A phenylalanine on a helix of the target, flanked by small and aliphatic side chains, marked the middle of this site. The target was the 50S ribosomal protein L11 methyltransferase from Bacteroidales, possibly a single domain of it, and the binder was a 92-residue minibinder.

Target sequence: MAVKVYVISDPLAINFLVDDDIDGFKEYLESDEYLDFGEPEVFETEEQALAFCAGIGYGADESTTPERYPLRSCEESDLPFIEAIENC

Starting design: MSKEDKELFLELVKEEAELAKELVETGDISLIEKIKEVEDKMSEIEYRFTLIEDIKMLLKKHGDKEEAKKYLKELGVEEEDFDDAYAYVVNN

Computed backbone of the complex, before any changes:
């Protein structure tokens, strides 16, 4: 089953993702400050997608807000955010 | 991310994981240098990926190549790296 990964680098959007705030995230997507996040990276397997996310995470400074936040279609907790992006 | 970079990045993640496992199993500290070499290659790909995404966002916001270039130059991005990433963005 193909897996999509949105790598979010918008710092305003990341704040909502870190806080697990789906309602604030949806409101942000409707605002004038939202810019299109672009196309997701697509992988043929969950293992590839998770390996990609693990590799991307090694470049982040963990002492502060992350510079990138992955939303994965194989992860149930990410699905509401992904659905919001795709319905936007 | 280009298909070539995505494929290479996934292979590098796998190689790092295998080296890390070998380091734990053998205690061979010479593997630390190999792991760093793999991580450096991964960082180069991540840099290009991030730069491409930043250029896309800046172009949507400002609509002007020169403004995007100036902004990234002030953040320390080399002009050659910008030119290469920009060429990718406009051709894809």
């Amino acid at each position: 089953m193909a897996v999509k990964v949105y790598v979010i680098s918008d710092p305003l959007a990341i704040n909502f993702l870190v806080d697990d705030d789906i309602d604030g995230f949806k409101e942000y997507l409707e605002s004038d400050e939202y810019l299109d996040f672009g196309e997701p990276e697509v992988f043929e397997t969950e293992e590839q997608a998770l390996a990609f996310c693990a590799g991307i995470g090694y470049g982040a400074d963990e002492s502060t807000t992350p510079e990138r936040y992955p939303l994965r279609s194989c992860e149930e907790s990410d699905l509401p955010f992904i659905e919001a992006i795709e319905n936007c | 991310m280009s298909k070539e970079d995505k494929e290479l990045f996934l292979e590098l993640v796998k190689e790092e994981a295998e080296l890390a496992k070998e380091l734990v199993e053998t205690g061979d500290i010479s593997l630390i240098e190999k792991i760093k070499e793999v991580e450096d290659k991964m960082s180069e790909i991540e840099y290009r990926f991030t730069l491409i995404e930043d250029i896309k966002m800046l172009l949507k916001k400002h609509g002007d190549k020169e403004e995007a270039k100036k902004y990234l130059k002030e953040l320390g991005v080399e002009e050659e790296d910008f030119d290469d990433a920009y060429a990718y963005v406009v051709n894809n």

All structures here were computed models of the two proteins together, and every outcome was a prediction drawn from them, with nothing measured.

At the start, the binder's first helix laid Phe9, Leu10 and Val13 against the target helix bearing Gln48, Ala51, Phe52, Gly55 and Ile56. Binder Met1 and Lys6 reached the neighbouring target strand, from Glu41 to Phe43. The binder's second helix ran past target Arg68 and Val7 to the loop containing Leu35 and Asp36. Each design was made from, and compared with, the best one so far, called the incumbent.

Mutating binder Lys6 to His was predicted to weaken binding. The lysine had formed a salt bridge with target Glu41, hydrogen-bonded to the backbone of Val42 and rested against Phe43. The variant could not be placed reliably on the target. Histidine, shorter and mostly uncharged, probably could not take over those roles.

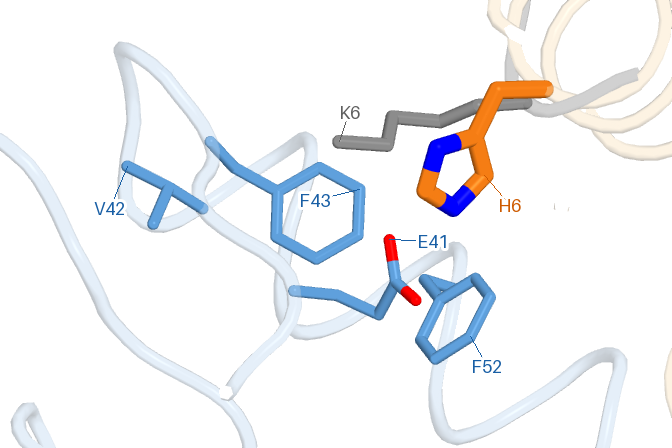
Binder Lys6 to His, overlaid on the earlier pose near target Glu41, Val42, Phe43 and Phe52, with the old side chain gray, the new one orange and target residues blue. In every panel, a dashed line is a polar contact in that particular model; the text counts only contacts that most of the models share.

With binder Met1 to His and Glu16 to Trp, predicted affinity fell. Met1 had lain against target Phe52 and made a backbone hydrogen bond to Glu41, while Glu16 had no lasting contact. The model settled on no dependable arrangement, and the effects of the two mutations could not be separated.

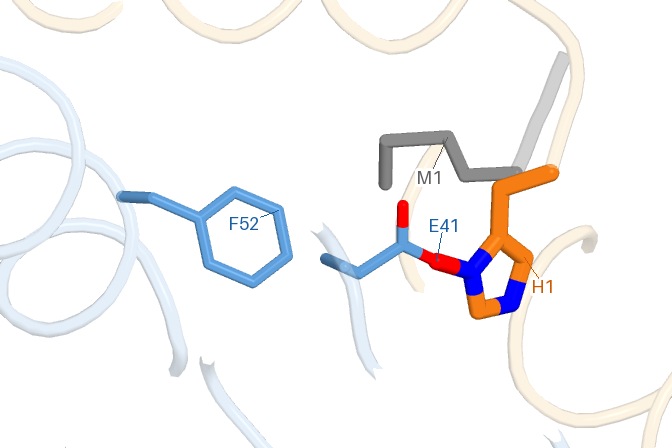
Binder Met1 to His beside target Glu41 and Phe52.

The design combining binder Lys6 to Glu and Glu16 to Asp came out behind in the prediction. Its placement was also uncertain. An acid at position 6 would face target Glu41 with the same charge, a plausible cause, although Asp16 may have contributed.

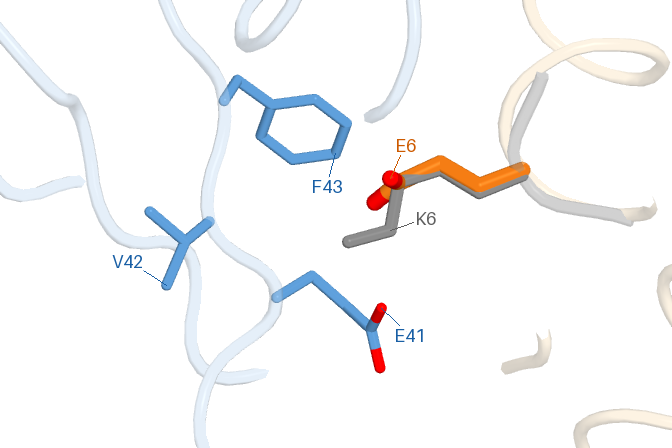
Binder Lys6 to Glu near target Glu41, Val42 and Phe43.

Binder Thr50 to Gln left predicted affinity about level. Threonine had only grazed target Arg68, whereas the longer glutamine reached a hydrogen bond with Ser9. The new bond brought no clear gain, and the mutation was not kept.

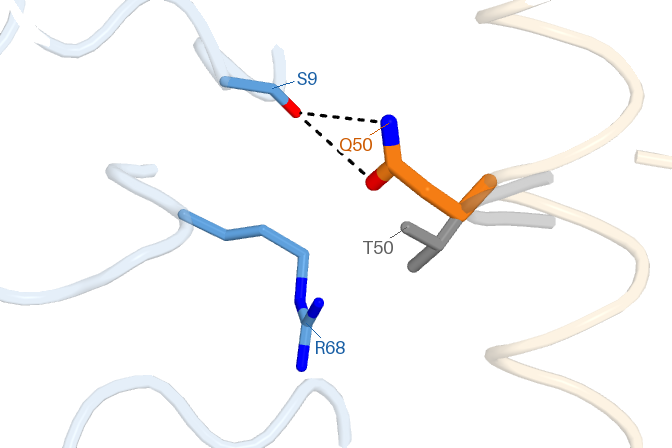
Binder Thr50 to Gln with target Ser9 and Arg68.

Changing binder Phe49 to Asn made little difference to the prediction. The ring's contact with target Val7 disappeared and asparagine found no regular partner, while binder Leu10 picked up target Ala51. The ring seemed dispensable in this setting, and the starting design remained the incumbent.

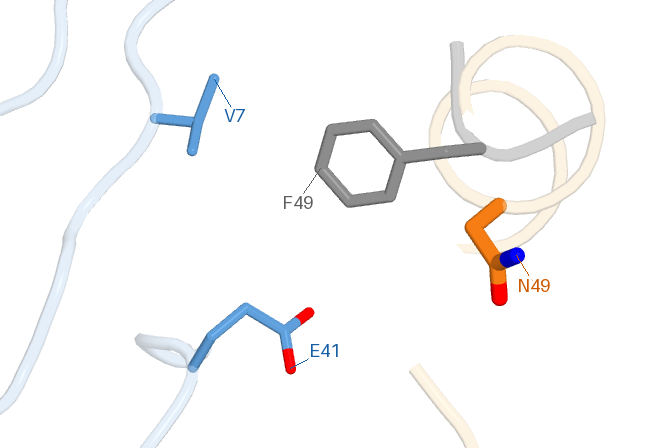
Binder Phe49 to Asn near target Val7 and Glu41.

Binder Lys6 to Leu, together with Val13 to His, was predicted to weaken binding. No trustworthy pose emerged. Leucine could not supply the lysine's bonds to target Glu41 and Val42, and histidine put a larger, polar ring where valine had met Ala51. Either could have been responsible.

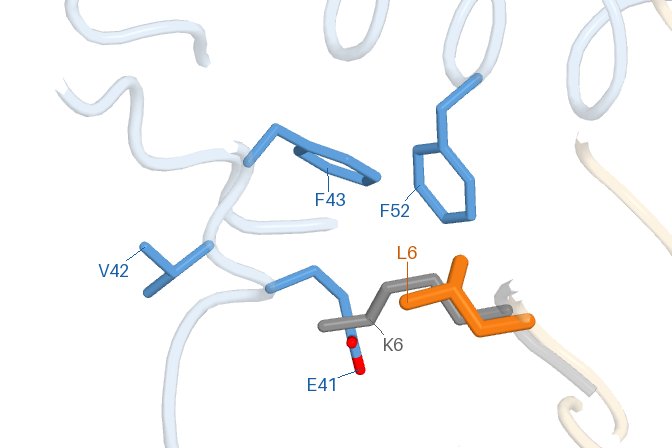
Binder Lys6 to Leu, overlaid on the earlier pose by target Glu41, Val42, Phe43 and Phe52.

On mutating binder Glu46 to Met, predicted affinity rose. Glutamate had lain against target Ile56 and Arg68, forming a salt bridge with the latter. Methionine gave up the bridge but kept both neighbours, and binder Glu39 gained contact with target Tyr58. A flexible nonpolar chain may have suited the isoleucine and the arginine's hydrocarbon stem better than glutamate did. This design became the incumbent.

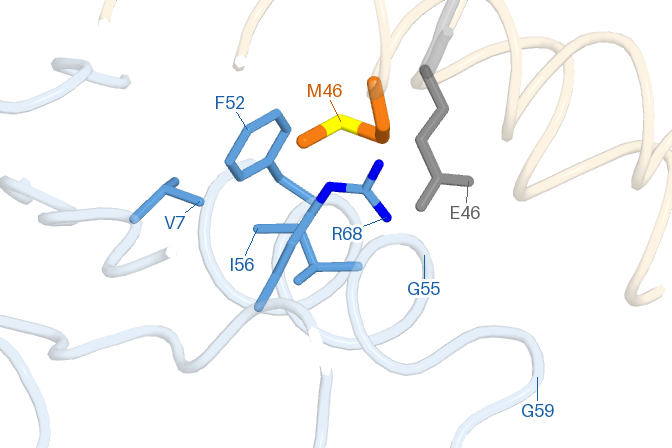
Binder Glu46 to Met among target Val7, Phe52, Gly55, Ile56 and Arg68.

Binder Met57 to Val came out roughly even in the prediction. In the incumbent, the methionine had only brushed target Asp36, and valine sat against Leu35 instead. This small nonpolar contact offered no evident advantage, so Met57 stayed.

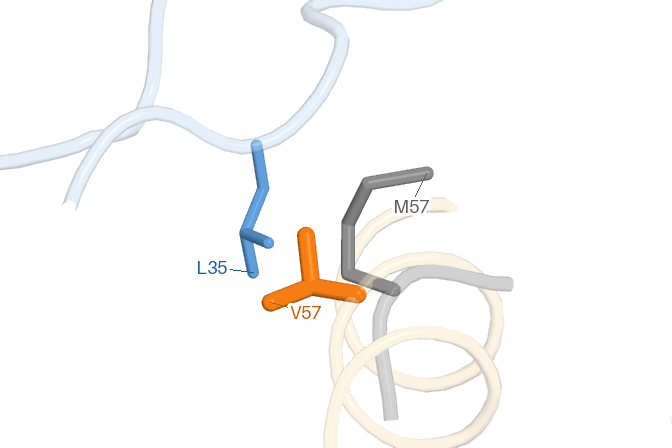
Binder Met57 to Val beside target Leu35, with the old binder overlaid on the new pose.

Pairing binder Thr50 to Gln with Glu53 to Leu was predicted to strengthen binding. Glutamine preserved the hydrogen bond that Thr50 now made to target Arg68 and also lay along that side chain. Glu53 had been close to target Glu41, and leucine removed this like-charge pairing while only lightly touching Val7, Ser9 and Arg68. Binder Phe49 gained target Phe52, and binder Met57 gained target Asp10. Since Gln50 alone had been neutral earlier, relief of repulsion was an attractive explanation, but Leu53 was never tested alone. Both mutations were carried forward.

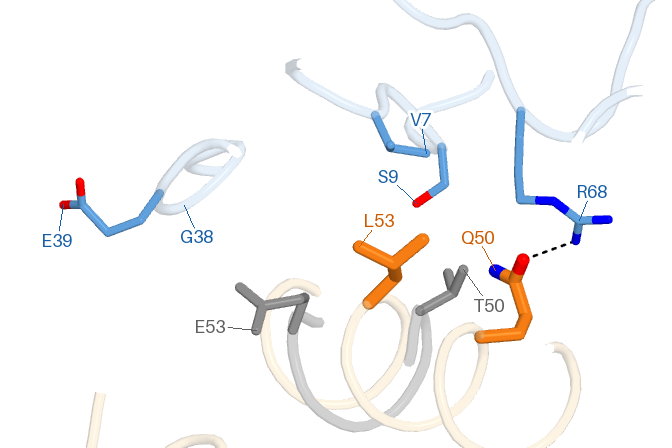
Binder Thr50 to Gln and Glu53 to Leu near target Val7, Ser9 and Arg68.

Binder Met46 to Ala with Gln50 to Thr came out behind in the prediction. Alanine scarcely reached target Ile56 and Arg68, and threonine kept the hydrogen bond to Arg68 without lying against it. Shortening both side chains probably left this patch poorly covered, despite new contacts from binder Phe49, Leu53 and Lys61.

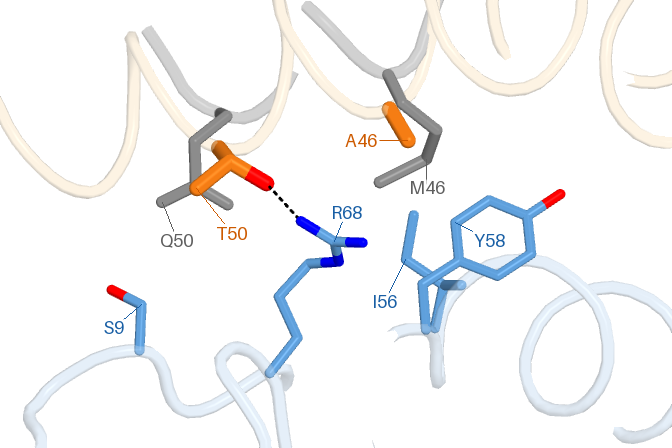
Binder Met46 to Ala and Gln50 to Thr with target Ser9, Ile56, Tyr58 and Arg68.

When binder Leu10 to Phe was combined with Lys60 to Met, predicted affinity fell sharply. Leucine had fitted among target Phe43, Gln48, Ala51 and Phe52, but phenylalanine retained only Phe43 and Gln48. Binder Phe9 also lost target Gly55 and Ile56, as though the larger ring had disturbed the seating of the first helix. Met60 kept target Leu35 but lost Asp36, so the cost may have been shared.

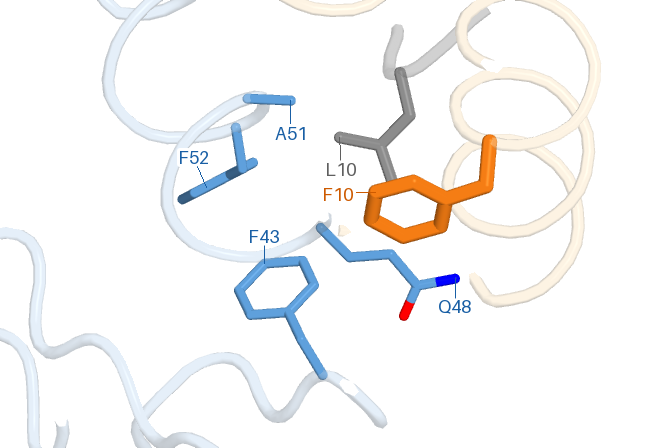
Binder Leu10 to Phe among target Phe43, Gln48, Ala51 and Phe52.

Binder Phe9 to Met was predicted to weaken binding. The ring had spanned target Phe52, Gly55 and Ile56, of which methionine reached only Gly55. Binder Leu10 lost target Phe43 and Phe52, and a new salt bridge from binder Lys14 to target Glu47 did not compensate. A broad, flat side chain appeared to suit the surface that glycine leaves open.

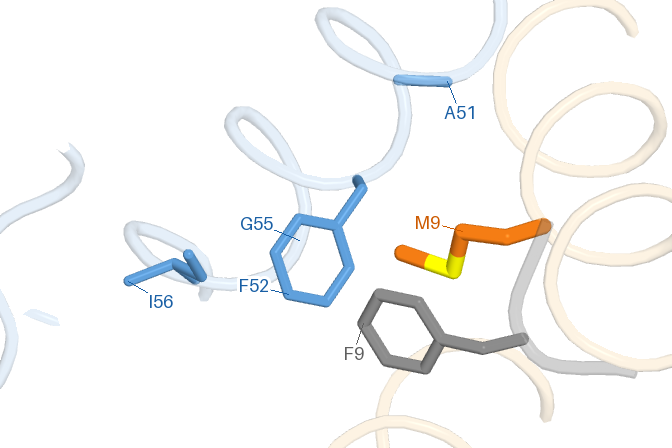
Binder Phe9 to Met against target Ala51, Phe52, Gly55 and Ile56.

The design with binder Glu16 to Asn and Leu51 to Thr came out ahead in the prediction. Glu16 had by now been resting on target Tyr58, which asparagine touched only faintly, and position 51 had no stable target contact before or after. Elsewhere, binder Gln50 gained a hydrogen bond to target Ser9, and binder Lys60 one to the backbone of Tyr34. The mutated residues' own contacts did not explain the gain. The pair was kept in the new incumbent.

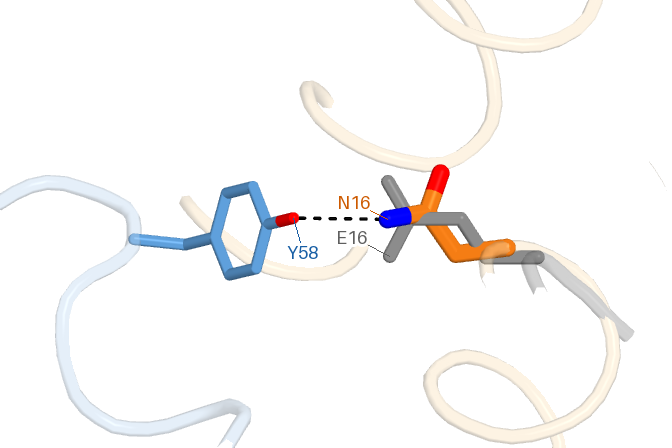
Binder Glu16 to Asn next to target Tyr58.

Binder Met42 to Ile and Met46 to Arg together left predicted affinity essentially unchanged. Position 42 stayed marginal, skimming target Gly55 and now Tyr58. Arg46 kept contact with target Ile56 and Arg68, leaned on Tyr58 and hydrogen-bonded to the backbones of Gly55 and Tyr58. Its positive charge near Arg68 may have offset those additions, and neither mutation was adopted.

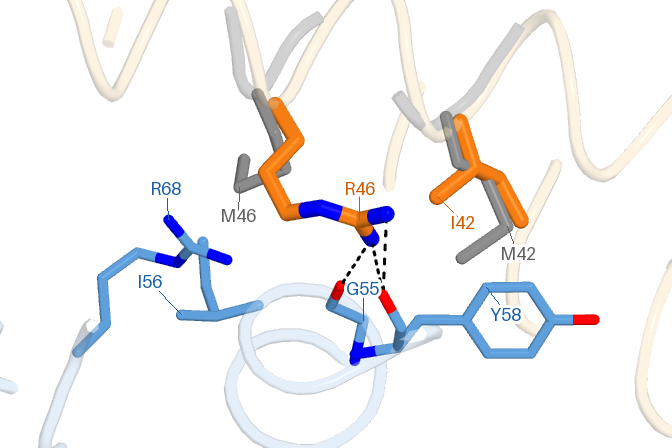
Binder Met46 to Arg and Met42 to Ile by target Gly55, Ile56, Tyr58 and Arg68.

Binder Phe9 to Ser with Phe49 to Asn was predicted to weaken binding severely. Both rings had touched target Phe52, with Phe9 also covering Gly55 and Ile56, and Phe49 meeting Val7 and Glu41. Without them no credible pose was found. The earlier tolerance of Asn49 pointed toward Ser9, though Phe49 had gained contacts since then.

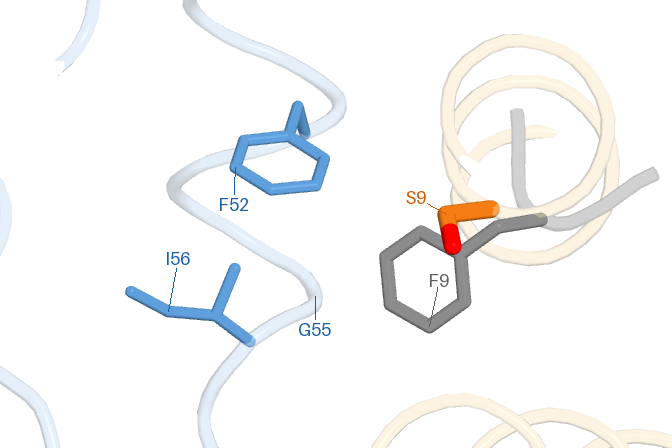
Binder Phe9 to Ser, overlaid on the earlier pose at target Phe52, Gly55 and Ile56.

With binder Met46 to Asp and Lys56 to Asn, the prediction held about steady. Aspartate traded methionine's nonpolar contacts with target Ile56 and Arg68 for a salt bridge to Arg68. Lys56 had lain against target Asp36, whereas asparagine only skirted that loop, and the hydrogen bonds to target Ser9 and Tyr34 were lost. Position 46 evidently did not have to be nonpolar. The incumbent stood.

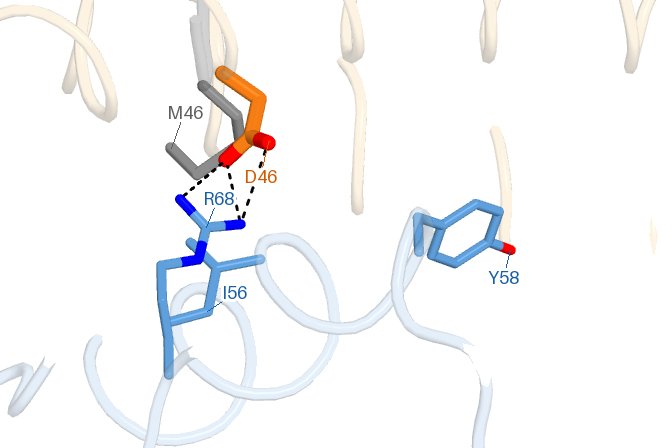
Binder Met46 to Asp near target Ile56, Tyr58 and Arg68.

After binder Leu10 to Asp, predicted affinity fell steeply. Of leucine's partners, target Phe43, Gln48, Ala51 and Phe52, aspartate kept only Gln48. The binder shifted, breaking the salt bridge from its Lys6 to target Glu41 and pulling its Phe9 off Gly55. A short, charged side chain was probably too costly to bury in this largely nonpolar hollow.

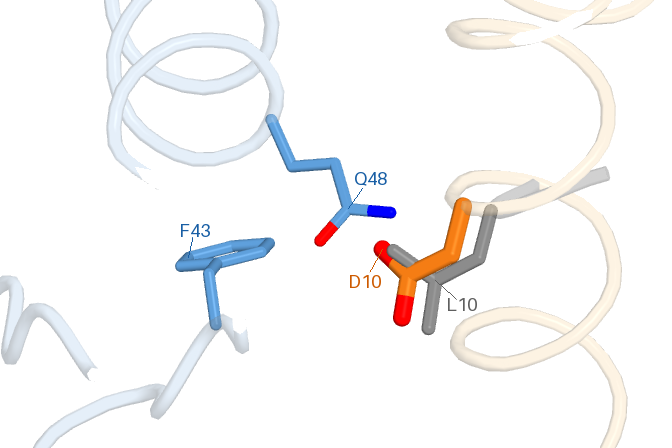
Binder Leu10 to Asp by target Phe43 and Gln48, with the old binder overlaid on the new pose.

Binder Phe9 to Leu plus Phe49 to Tyr came out behind in the prediction. Leucine held target Phe52 and Gly55 but missed Ile56. Tyrosine kept target Val7 and Phe52 and hydrogen-bonded to Glu41, while binder Lys6 lost its bond to the Val42 backbone and binder Gln50 its bond to Ser9. The result fitted a preference for phenylalanine at position 9, although Tyr49 could also have disturbed the strand contacts.

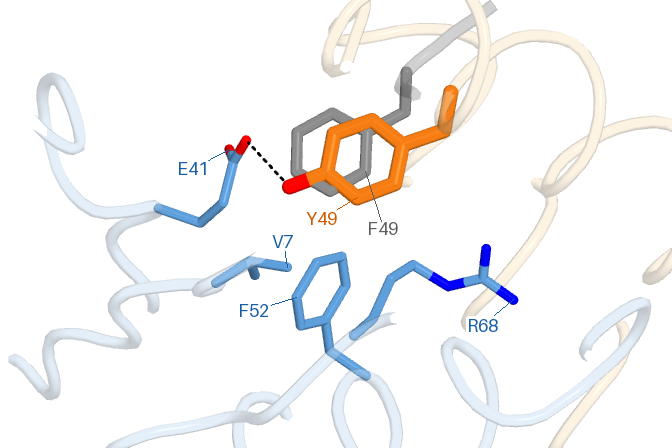
Binder Phe49 to Tyr with target Val7, Glu41, Phe52 and Arg68.

The best design overall carried Glu16 to Asn, Glu46 to Met, Thr50 to Gln, Leu51 to Thr and Glu53 to Leu. It came out far ahead of the start in the prediction, with a confidently modelled interface.

Final design: MSKEDKELFLELVKENAELAKELVETGDISLIEKIKEVEDKMSEIMYRFQTILDIKMLLKKHGDKEEAKKYLKELGVEEEDFDDAYAYVVNN

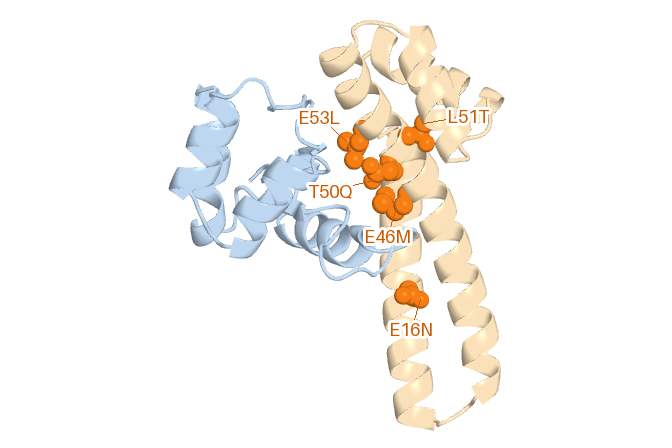
The whole final complex, with the target pale blue, the binder pale orange and the side chains that differ from the start as orange spheres.

Above all, the predictions favored preserving the first helix's hold around target Phe52. That meant phenylalanine at binder position 9 to cover Gly55 and Ile56, leucine at 10 between Phe43 and Ala51, and lysine at 6 to engage Glu41 and the Val42 backbone. Every design that altered one of these lost ground, so smaller residues at 9, an acid or bulky ring at 10, and loss of the positive charge at 6 looked best avoided.

The second helix allowed more freedom. The predictions favored methionine at binder position 46 against target Ile56 and Arg68, although designs with arginine or aspartate there kept pace and one with alanine did not. They also favored glutamine at 50, bonding to target Ser9 and Arg68, in combination with leucine at 53 in place of an acid near target Glu41. Asn16 and Thr51 in the binder helped as a pair for reasons that stayed unclear, and an added hydrogen bond was not in itself enough to raise predicted affinity.